# Reading the interface of a minibinder and a CRP/FNR regulator

The starting design is a helical minibinder of 82 residues that lays its third helix across its target, a CRP/FNR family transcriptional regulator from Megamonas.

Target sequence: MPCAFAKVMNENIHLEAITYKLATKRLCTVTWAMQQMMFTSFDKRLAEFLLNESNTTNSDEINMTHEQIAKLMGSAREVVTRMLKYFSTEGYVELTRGKVKIINKQALEKL

Starting design: SKEEMEEAIAKVSPEDKRKILSTVSKLQRLFRQLRAARRAGDRAEVERVLDEIGDNFVIAAMKMYRAGISPELIREYFASLP

Modelled complex:
């Protein structure tokens, strides 16, 4: 039988390692996403995509998941998701499950 | 460097400066929440707060970029954070 001391040590080590891995992975993906956004004009590309979809369907509601948008744009889902959250913070769009609603079309056009 | 970023922020419009500093303040609060969640052993809260930190790093970087701060300085600034 493993002793209680060894059991407690194993549980504490696993918790710390998992927490550290999650933090490290998130920092790496955030840095990568920032580079994509700043050096590829991704904000302009995403705004153009949303505007084209809106004009094609004659609707301010884009019924697409972030994964679907990413696939059509040739981009990673995480980059799309984080940029859409930025757009939401700025008041350009509203995000709900499976939908992107354009709130300020003029702002998107000016990007 | 930190000094270069402070100079760059001093040159942006007052509205852009306010938007940037607001997000930085939110990040400081989120780091405090992260430390508290780690001390409590609340794994779900740690993951939630880490995701929110990631979102707000990107938001802060984009606000700096749209305010006219160079992408190279922004990258250096975030790479120097602990």
């Amino acid at each position: 039988m493993p002793c209680a001391f060894a059991k407690v040590m194993n549980e504490n080590i696993h918790l710390e390692a998992i927490t550290y891995k999650l933090a490290t992975k998130r920092l790496c993906t955030v840095t990568w996403a920032m580079q994509q956004m700043m050096f590829t004009s991704f904000d302009k590309r995403l705004a153009e995509f949303l505007l084209n979809e809106s004009n094609t369907t004659n609707s301010d509601e884009i019924n697409m998941t972030h994964e679907q948008i990413a696939k059509l744009m040739g981009s990673a889902r995480e980059v799309v998701t984080r940029m859409l959250k930025y757009f939401s913070t700025e008041g350009y769009v509203e995000l709900t499950r499976g939908k992107v609603k354009i709130i300020n079309k003029q702002a998107l056009e000016k990007l | 460097s930190k000094e270069e970023m402070e100079e760059a922020i001093a040159k942006v419009s007052p509205e852009d400066k306010r938007k940037i500093l607001s997000t930085v303040s939110k990040l400081q609060r989120l780091f405090r929440q992260l430390r508290a969640a780690r001390r409590a052993g609340d794994r779900a809260e740690v993951e939630r707060v880490l995701d929110e930190i990631g979102d707000n790093f990107v938001i802060a970087a984009m606000k700096m970029y749209r305010a006219g701060i160079s992408p190279e300085l922004i990258r250096e600034y975030f790479a120097s954070l602990p």

Along that helix, the binder's Glu47, Asp51 and Asp55 form salt bridges with a basic patch made of target Arg26, Arg82 and Lys85. Nonpolar binder residues, including Phe57, Val58 and Met62, cover a neighboring surface rich in methionine. The fourth helix rests against target Met34, Met38 and Phe39, and the second reaches target Thr19.

Every structure and outcome here comes from computation, with nothing measured in a laboratory. Each step mutates the working design, meaning the best binder so far.

## 1. Position 38

Arg38, on the binder's second helix, rests against target Thr19. What follows from changing arginine 38 to isoleucine?

The variant is superior by the score and becomes the working design. Ile38 makes a backbone hydrogen bond with target Thr19 and packs against Tyr20, whose ring may suit a compact nonpolar neighbor. The pose also shifts: binder Asp51 gains a backbone hydrogen bond with target Arg82, binder Lys63 pairs with target Glu90, and binder Arg66 loses its salt bridge to target Asp43. The benefit may therefore be spread across the interface.

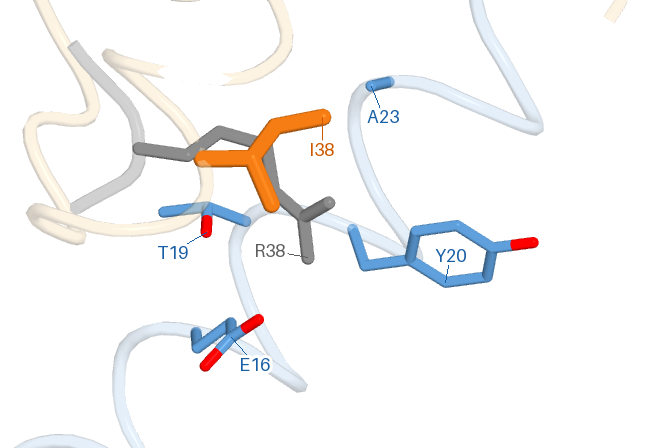
Arginine 38 (gray) to isoleucine (orange), with target Glu16, Thr19, Tyr20 and Ala23 (blue) and the old binder laid onto the new pose. Only one of the repeated predictions is pictured each time, with dashes for its possible hydrogen bonds; the text follows the consensus of the predictions, so the two can differ.

## 2. Positions 31 and 51

Binder Phe31 touches target Leu27, while binder Asp51 holds target Arg82 through a salt bridge and a backbone hydrogen bond. How does the design fare on changing phenylalanine 31 to serine and aspartate 51 to lysine?

The predicted loss is large, and the pair is dropped. The binder cannot be placed reliably, so there are no new contacts to read. Putting a positive charge beside an arginine and removing a ring from a leucine are both plausible causes, and this step cannot separate them.

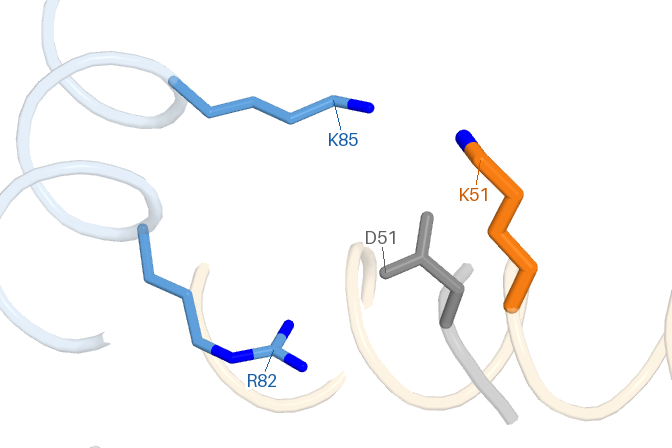
Aspartate 51 to lysine, with target Arg82 and Lys85.

## 3. Position 63

Binder Lys63 forms a salt bridge with target Glu90. Does changing lysine 63 to arginine make a difference?

By the model, this variant is far more likely to bind, and it is carried forward. Arg63 keeps the salt bridge and also packs against Glu90, which gains another partner in binder Lys19. The charge is unchanged, so the advantage probably lies in geometry: arginine's broad, flat end can meet a carboxylate in ways that lysine's small amine cannot.

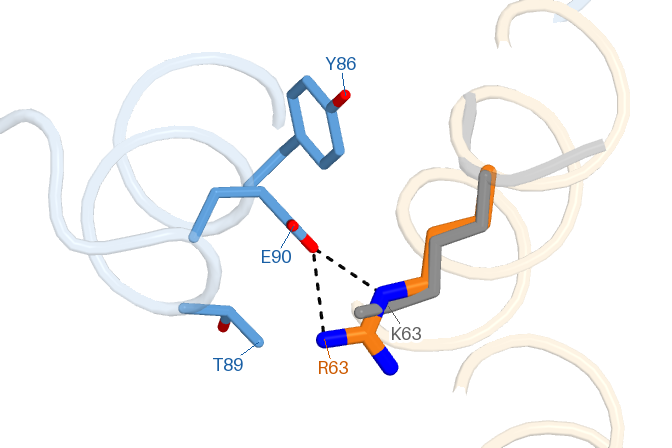
Lysine 63 to arginine, with target Tyr86, Thr89 and Glu90.

## 4. Position 54

Gly54, in the binder's third helix, only grazes target Val30 and Arg82. What comes of changing glycine 54 to tyrosine?

The mutation is computed to be strongly unfavorable, so glycine stays. The ring does reach target Arg26, Leu27 and Val30, but binder Asp51 loses its backbone hydrogen bond with target Arg82. The added bulk may keep the helix from seating closely, at a cost the new contacts do not repay.

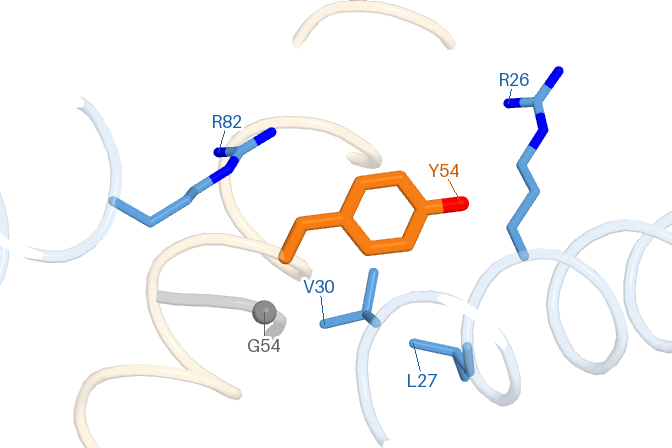
Glycine 54 to tyrosine, with target Arg26, Leu27, Val30 and Arg82.

## 5. Position 31

Phe31 leans on target Leu27 from the binder's second helix. What happens on changing phenylalanine 31 to tryptophan?

The two designs are about level by the score, and phenylalanine remains. Tryptophan touches the same leucine, so its larger ring apparently finds nothing more to cover.

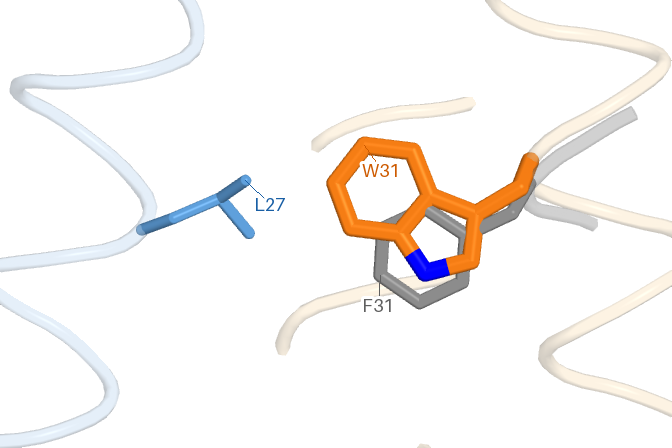
Phenylalanine 31 to tryptophan, with target Leu27.

## 6. Positions 66 and 82

Binder Arg66 lies against target Leu111, and the binder's terminal Pro82 brushes target Leu27. What is the effect of changing arginine 66 to tryptophan and proline 82 to aspartate?

The result is inferior by the score and is set aside. Trp66 keeps the Leu111 contact and hydrogen bonds to target Asp43, while binder Asp82 has no lasting partner. Binder Ile38 also gains contact with target Ala23, and binder Arg75 with target Phe39. These contacts do not explain the loss, though removing a positive charge near Asp43 could contribute.

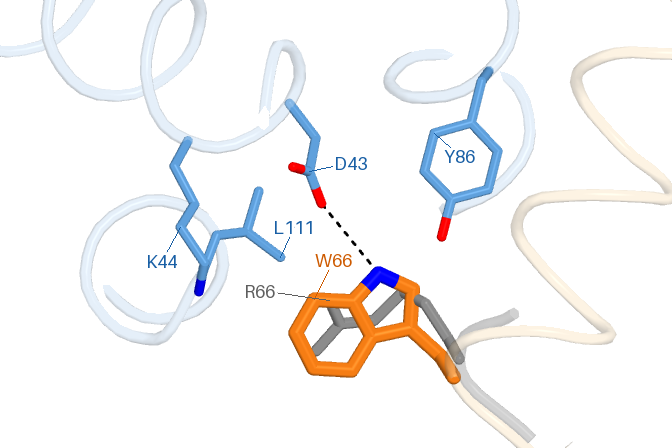
Arginine 66 to tryptophan, with target Asp43, Lys44, Tyr86 and Leu111.

## 7. Position 41

Gly41 sits in a binder loop, just within reach of target Leu15. How does the design respond to changing glycine 41 to isoleucine?

Predicted binding hardly moves, and the mutation is not kept. Ile41 packs against Leu15, but a contact at the rim may be worth little, or may be offset by losing glycine's flexibility in the loop.

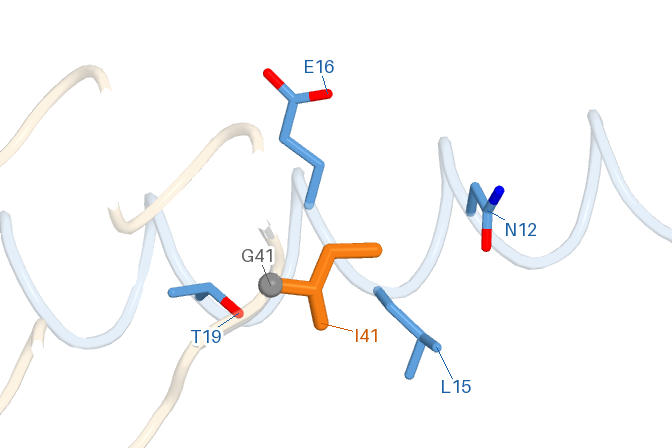
Glycine 41 to isoleucine, with target Asn12, Leu15, Glu16 and Thr19.

## 8. Positions 6 and 57

Glu6, on the binder's first helix, has no consistent contact with the target, whereas binder Phe57 presses on target Val30. Where does changing glutamate 6 to tyrosine and phenylalanine 57 to leucine lead?

The pair is computed to be roughly neutral, leaving the working design as it is. Tyr6 stays off the interface and Leu57 still meets Val30, which suggests that this contact does not require an aromatic ring.

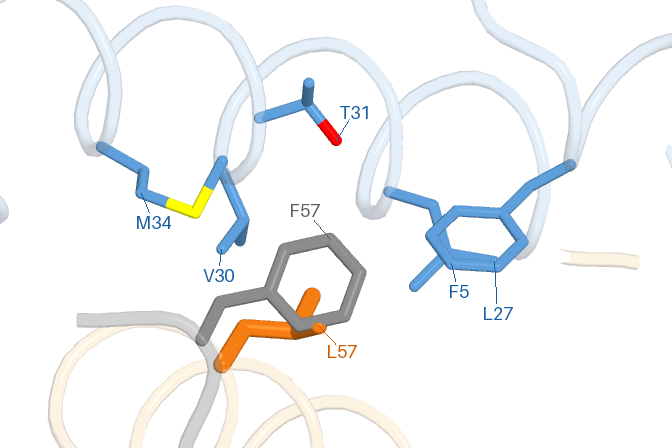
Phenylalanine 57 to leucine, with target Phe5, Leu27, Val30, Thr31 and Met34.

## 9. Position 46

Val46, early in the binder's third helix, touches target Thr19. What does changing valine 46 to leucine do?

The model finds the variant about equally likely to bind, so valine stays. Leu46 retains the Thr19 contact, and farther away binder Pro71 picks up target Met38. The site seems to tolerate a slightly longer aliphatic side chain without rewarding it.

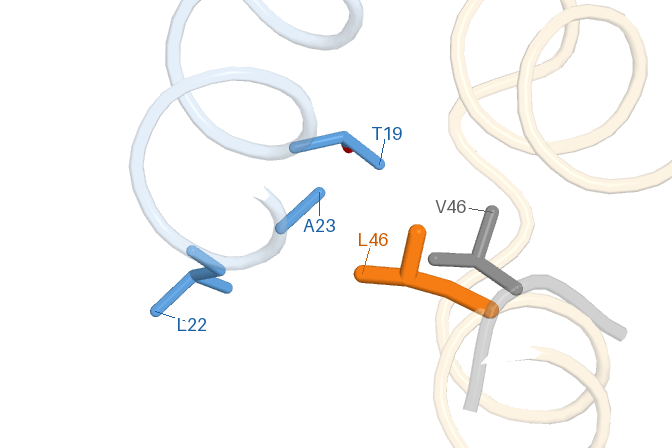
Valine 46 to leucine, with target Thr19, Leu22 and Ala23.

## 10. Positions 19 and 46

Binder Lys19 forms a salt bridge with target Glu90, and binder Val46 sits on target Thr19. What results from changing lysine 19 to tyrosine and valine 46 to histidine?

This variant is far inferior by the score and is discarded. Tyr19 packs against Glu90 and hydrogen bonds to it, while His46 makes only glancing contact with target Thr19 and Ala23. Binder Pro71 and Glu72 gain contacts with target Met38 and Phe39, respectively. The lost charge pair, the looser fit at position 46, or both may be responsible.

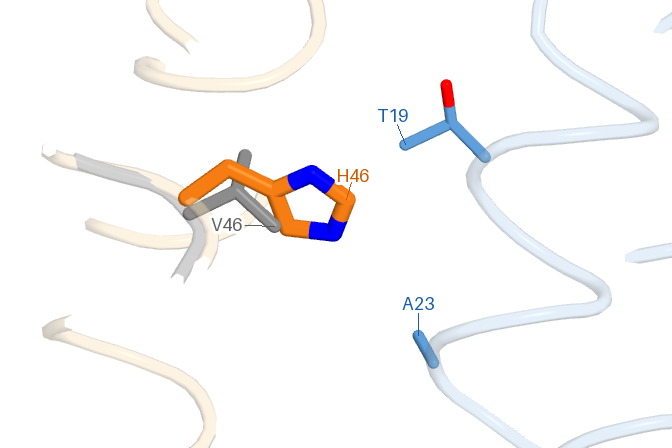
Valine 46 to histidine, with target Thr19 and Ala23 and the old binder laid onto the new pose.

## 11. Positions 6 and 50

Binder Leu50 nestles among target Ala23, Arg26 and Leu27, while binder Glu6 has no regular partner on the target. How does changing glutamate 6 to tyrosine and leucine 50 to glycine turn out?

It brings a predicted loss, and neither mutation is retained. Gly50 scarcely reaches Arg26, although binder Val46 now touches Ala23. Since Tyr6 again stays off the interface and was part of a neutral pair in step 8, glycine is the likelier cause. It removes packing surface and tends to destabilize helices.

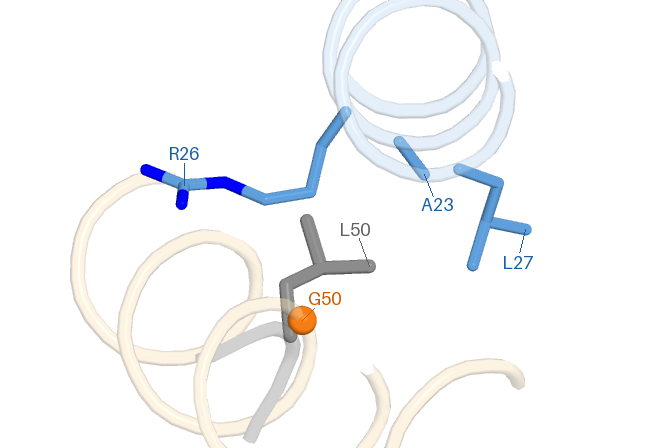
Leucine 50 to glycine, with target Ala23, Arg26 and Leu27.

## 12. Position 66

Arg66 touches target Leu111 from the far end of the binder's third helix. What follows from changing arginine 66 to glutamate?

By the model, the design becomes less likely to bind, so arginine stays. Glu66 places its negative charge close to target Asp43, where repulsion is probable. Together with step 6, this suggests that the position prefers a positive charge.

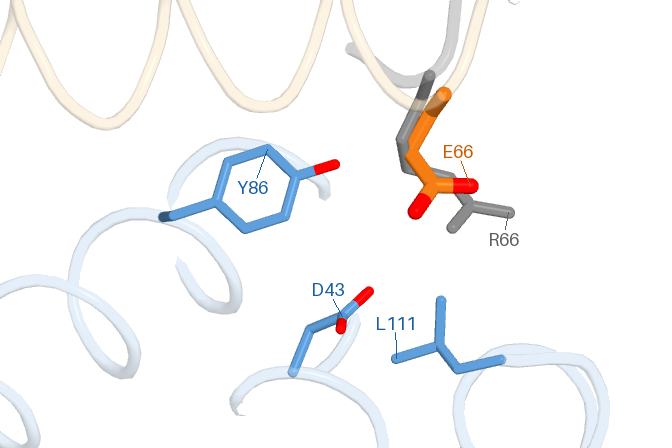
Arginine 66 to glutamate, with target Asp43, Tyr86 and Leu111.

## 13. Position 57

Binder Phe57 rests on target Val30. What happens on changing phenylalanine 57 to methionine?

The mutation is computed to be favorable and joins the working design. Met57 touches target Met34 as well as Val30, while binder Pro71 gains contact with target Met38 and binder Arg75 with target Phe39. A flexible, unbranched chain probably follows this surface in a way that neither phenylalanine nor leucine manages.

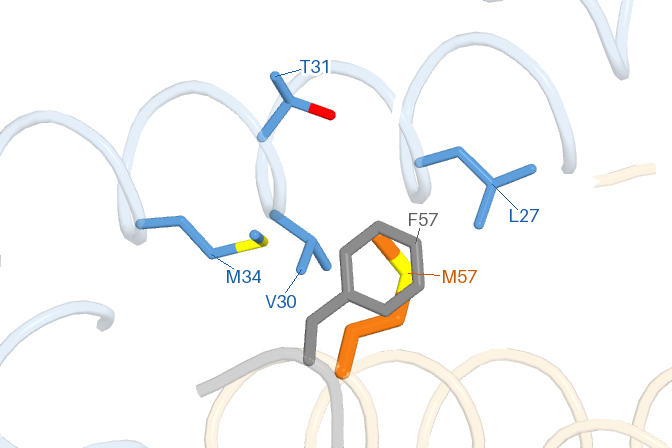
Phenylalanine 57 to methionine, with target Leu27, Val30, Thr31 and Met34.

## 14. Positions 55 and 75

Binder Asp55 forms salt bridges with target Arg82 and Lys85 and packs against the latter, while binder Arg75 lies on target Phe39. What comes of changing aspartate 55 to asparagine and arginine 75 to methionine?

Together they give a predicted gain, and both are carried forward. Asn55 gives up the salt bridges but hydrogen bonds to Arg82 and still touches Lys85. Met75 settles among target Thr31, Met34, Gln35 and Met38, and binder Ile53 gains contact with target Leu27. Broader nonpolar packing is a plausible reason, but neither mutation is tested alone, so the credit belongs to the pair.

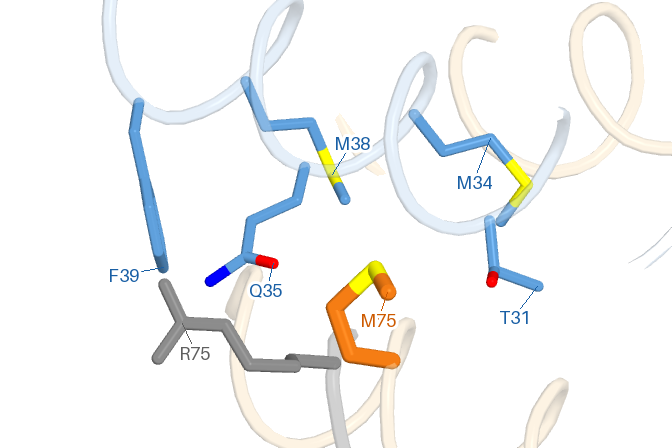
Arginine 75 to methionine, with target Thr31, Met34, Gln35, Met38 and Phe39.

## 15. Position 50

Binder Leu50 contacts target Ala23, Arg26 and Leu27. How does the design fare on changing leucine 50 to tyrosine?

Tyrosine is inferior by the score, and leucine remains. Tyr50 packs against Arg26 and Leu27 and hydrogen bonds to the Arg26 backbone, but the Ala23 contact disappears, as does the backbone hydrogen bond between binder Asp51 and target Arg82. Read alongside the glycine variant, this points to a site suited to a medium-sized nonpolar side chain.

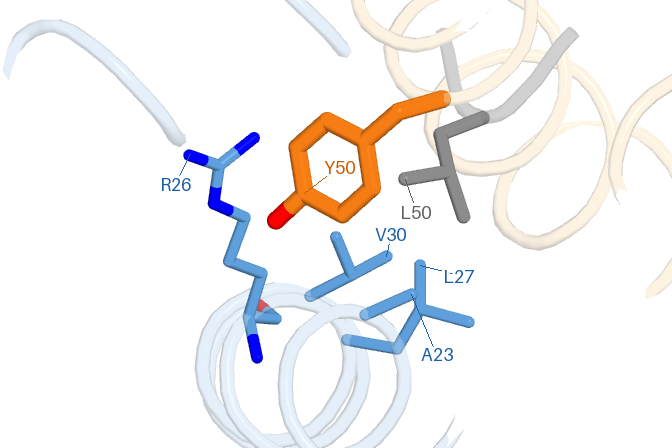
Leucine 50 to tyrosine, with target Ala23, Arg26, Leu27 and Val30.

## 16. Position 39

Arg39, on the binder's second helix, only skims target Glu16. Does changing arginine 39 to asparagine matter?

There is no clear predicted gain or loss, and the mutation is left out. Asn39 brushes target Tyr20, while binder Ile38 loses contact with target Glu16 and binder Ile53 with target Leu27. These contacts appear to carry little weight.

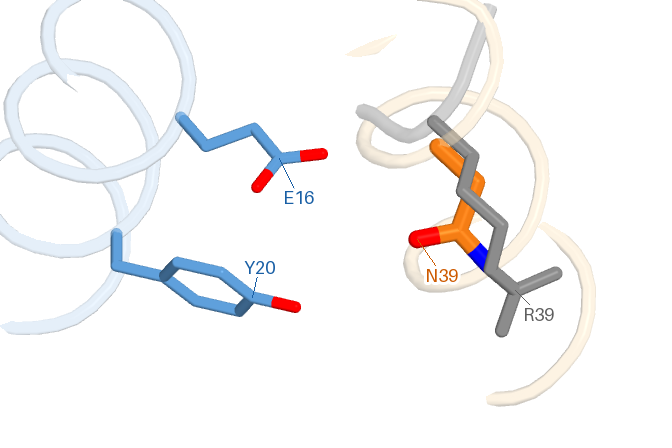
Arginine 39 to asparagine, with target Glu16 and Tyr20.

## The resulting design

The best design overall is the one from step 14: SKEEMEEAIAKVSPEDKRKILSTVSKLQRLFRQLRAAIRAGDRAEVERVLDEIGNNMVIAAMRMYRAGISPELIMEYFASLP

It carries arginine 38 to isoleucine, aspartate 55 to asparagine, phenylalanine 57 to methionine, lysine 63 to arginine and arginine 75 to methionine. It is far superior to the start by the score, and its interface is predicted with confidence.

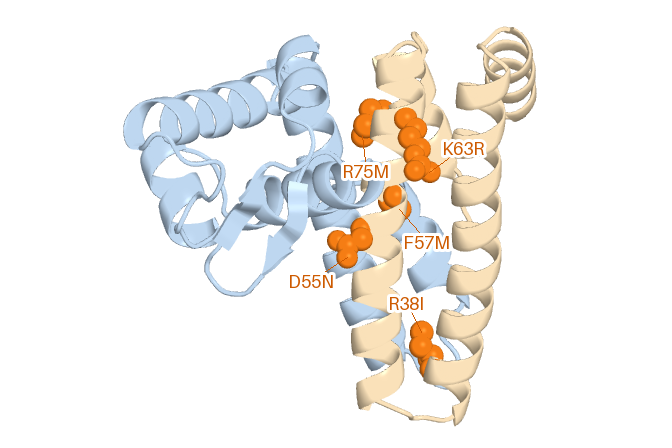
The whole final complex, with the target in pale blue, the binder in pale orange and the side chains that differ from the start as orange spheres.

## What this target wants from a binder

The predictions favor a nonpolar face over the target helix that runs from Thr19 to Phe39. On the binder, that means isoleucine at 38, valine or leucine at 46, leucine at 50 and methionine at 57, with either phenylalanine or tryptophan at 31. Methionine at 75 is favored in combination with asparagine at 55. Binder Val58, Ile59 and Met62 extend the packing to the target helix bearing Arg82 and Tyr86, though no step varies them.

Around that face, the predictions favor complementary charges. Binder Glu47 and Asp51 meet target Arg26 and Arg82, respectively. Binder Arg63 and Lys19 share target Glu90, with arginine much preferred to lysine at 63. In the final model, binder Arg66 again pairs with target Asp43, despite lying close to target Lys44.

The predictions disfavor tyrosine's bulk at binder positions 50 and 54 and a negative charge at 66. Paired mutations also warn, less conclusively, against glycine at 50, serine at 31 with lysine at 51, and tyrosine at 19 with histidine at 46. Extra contacts alone are a poor guide here: the modelled interface does best with side chains that fit the available room and leave the neighboring polar contacts at Arg82 and Glu90 of the target in place.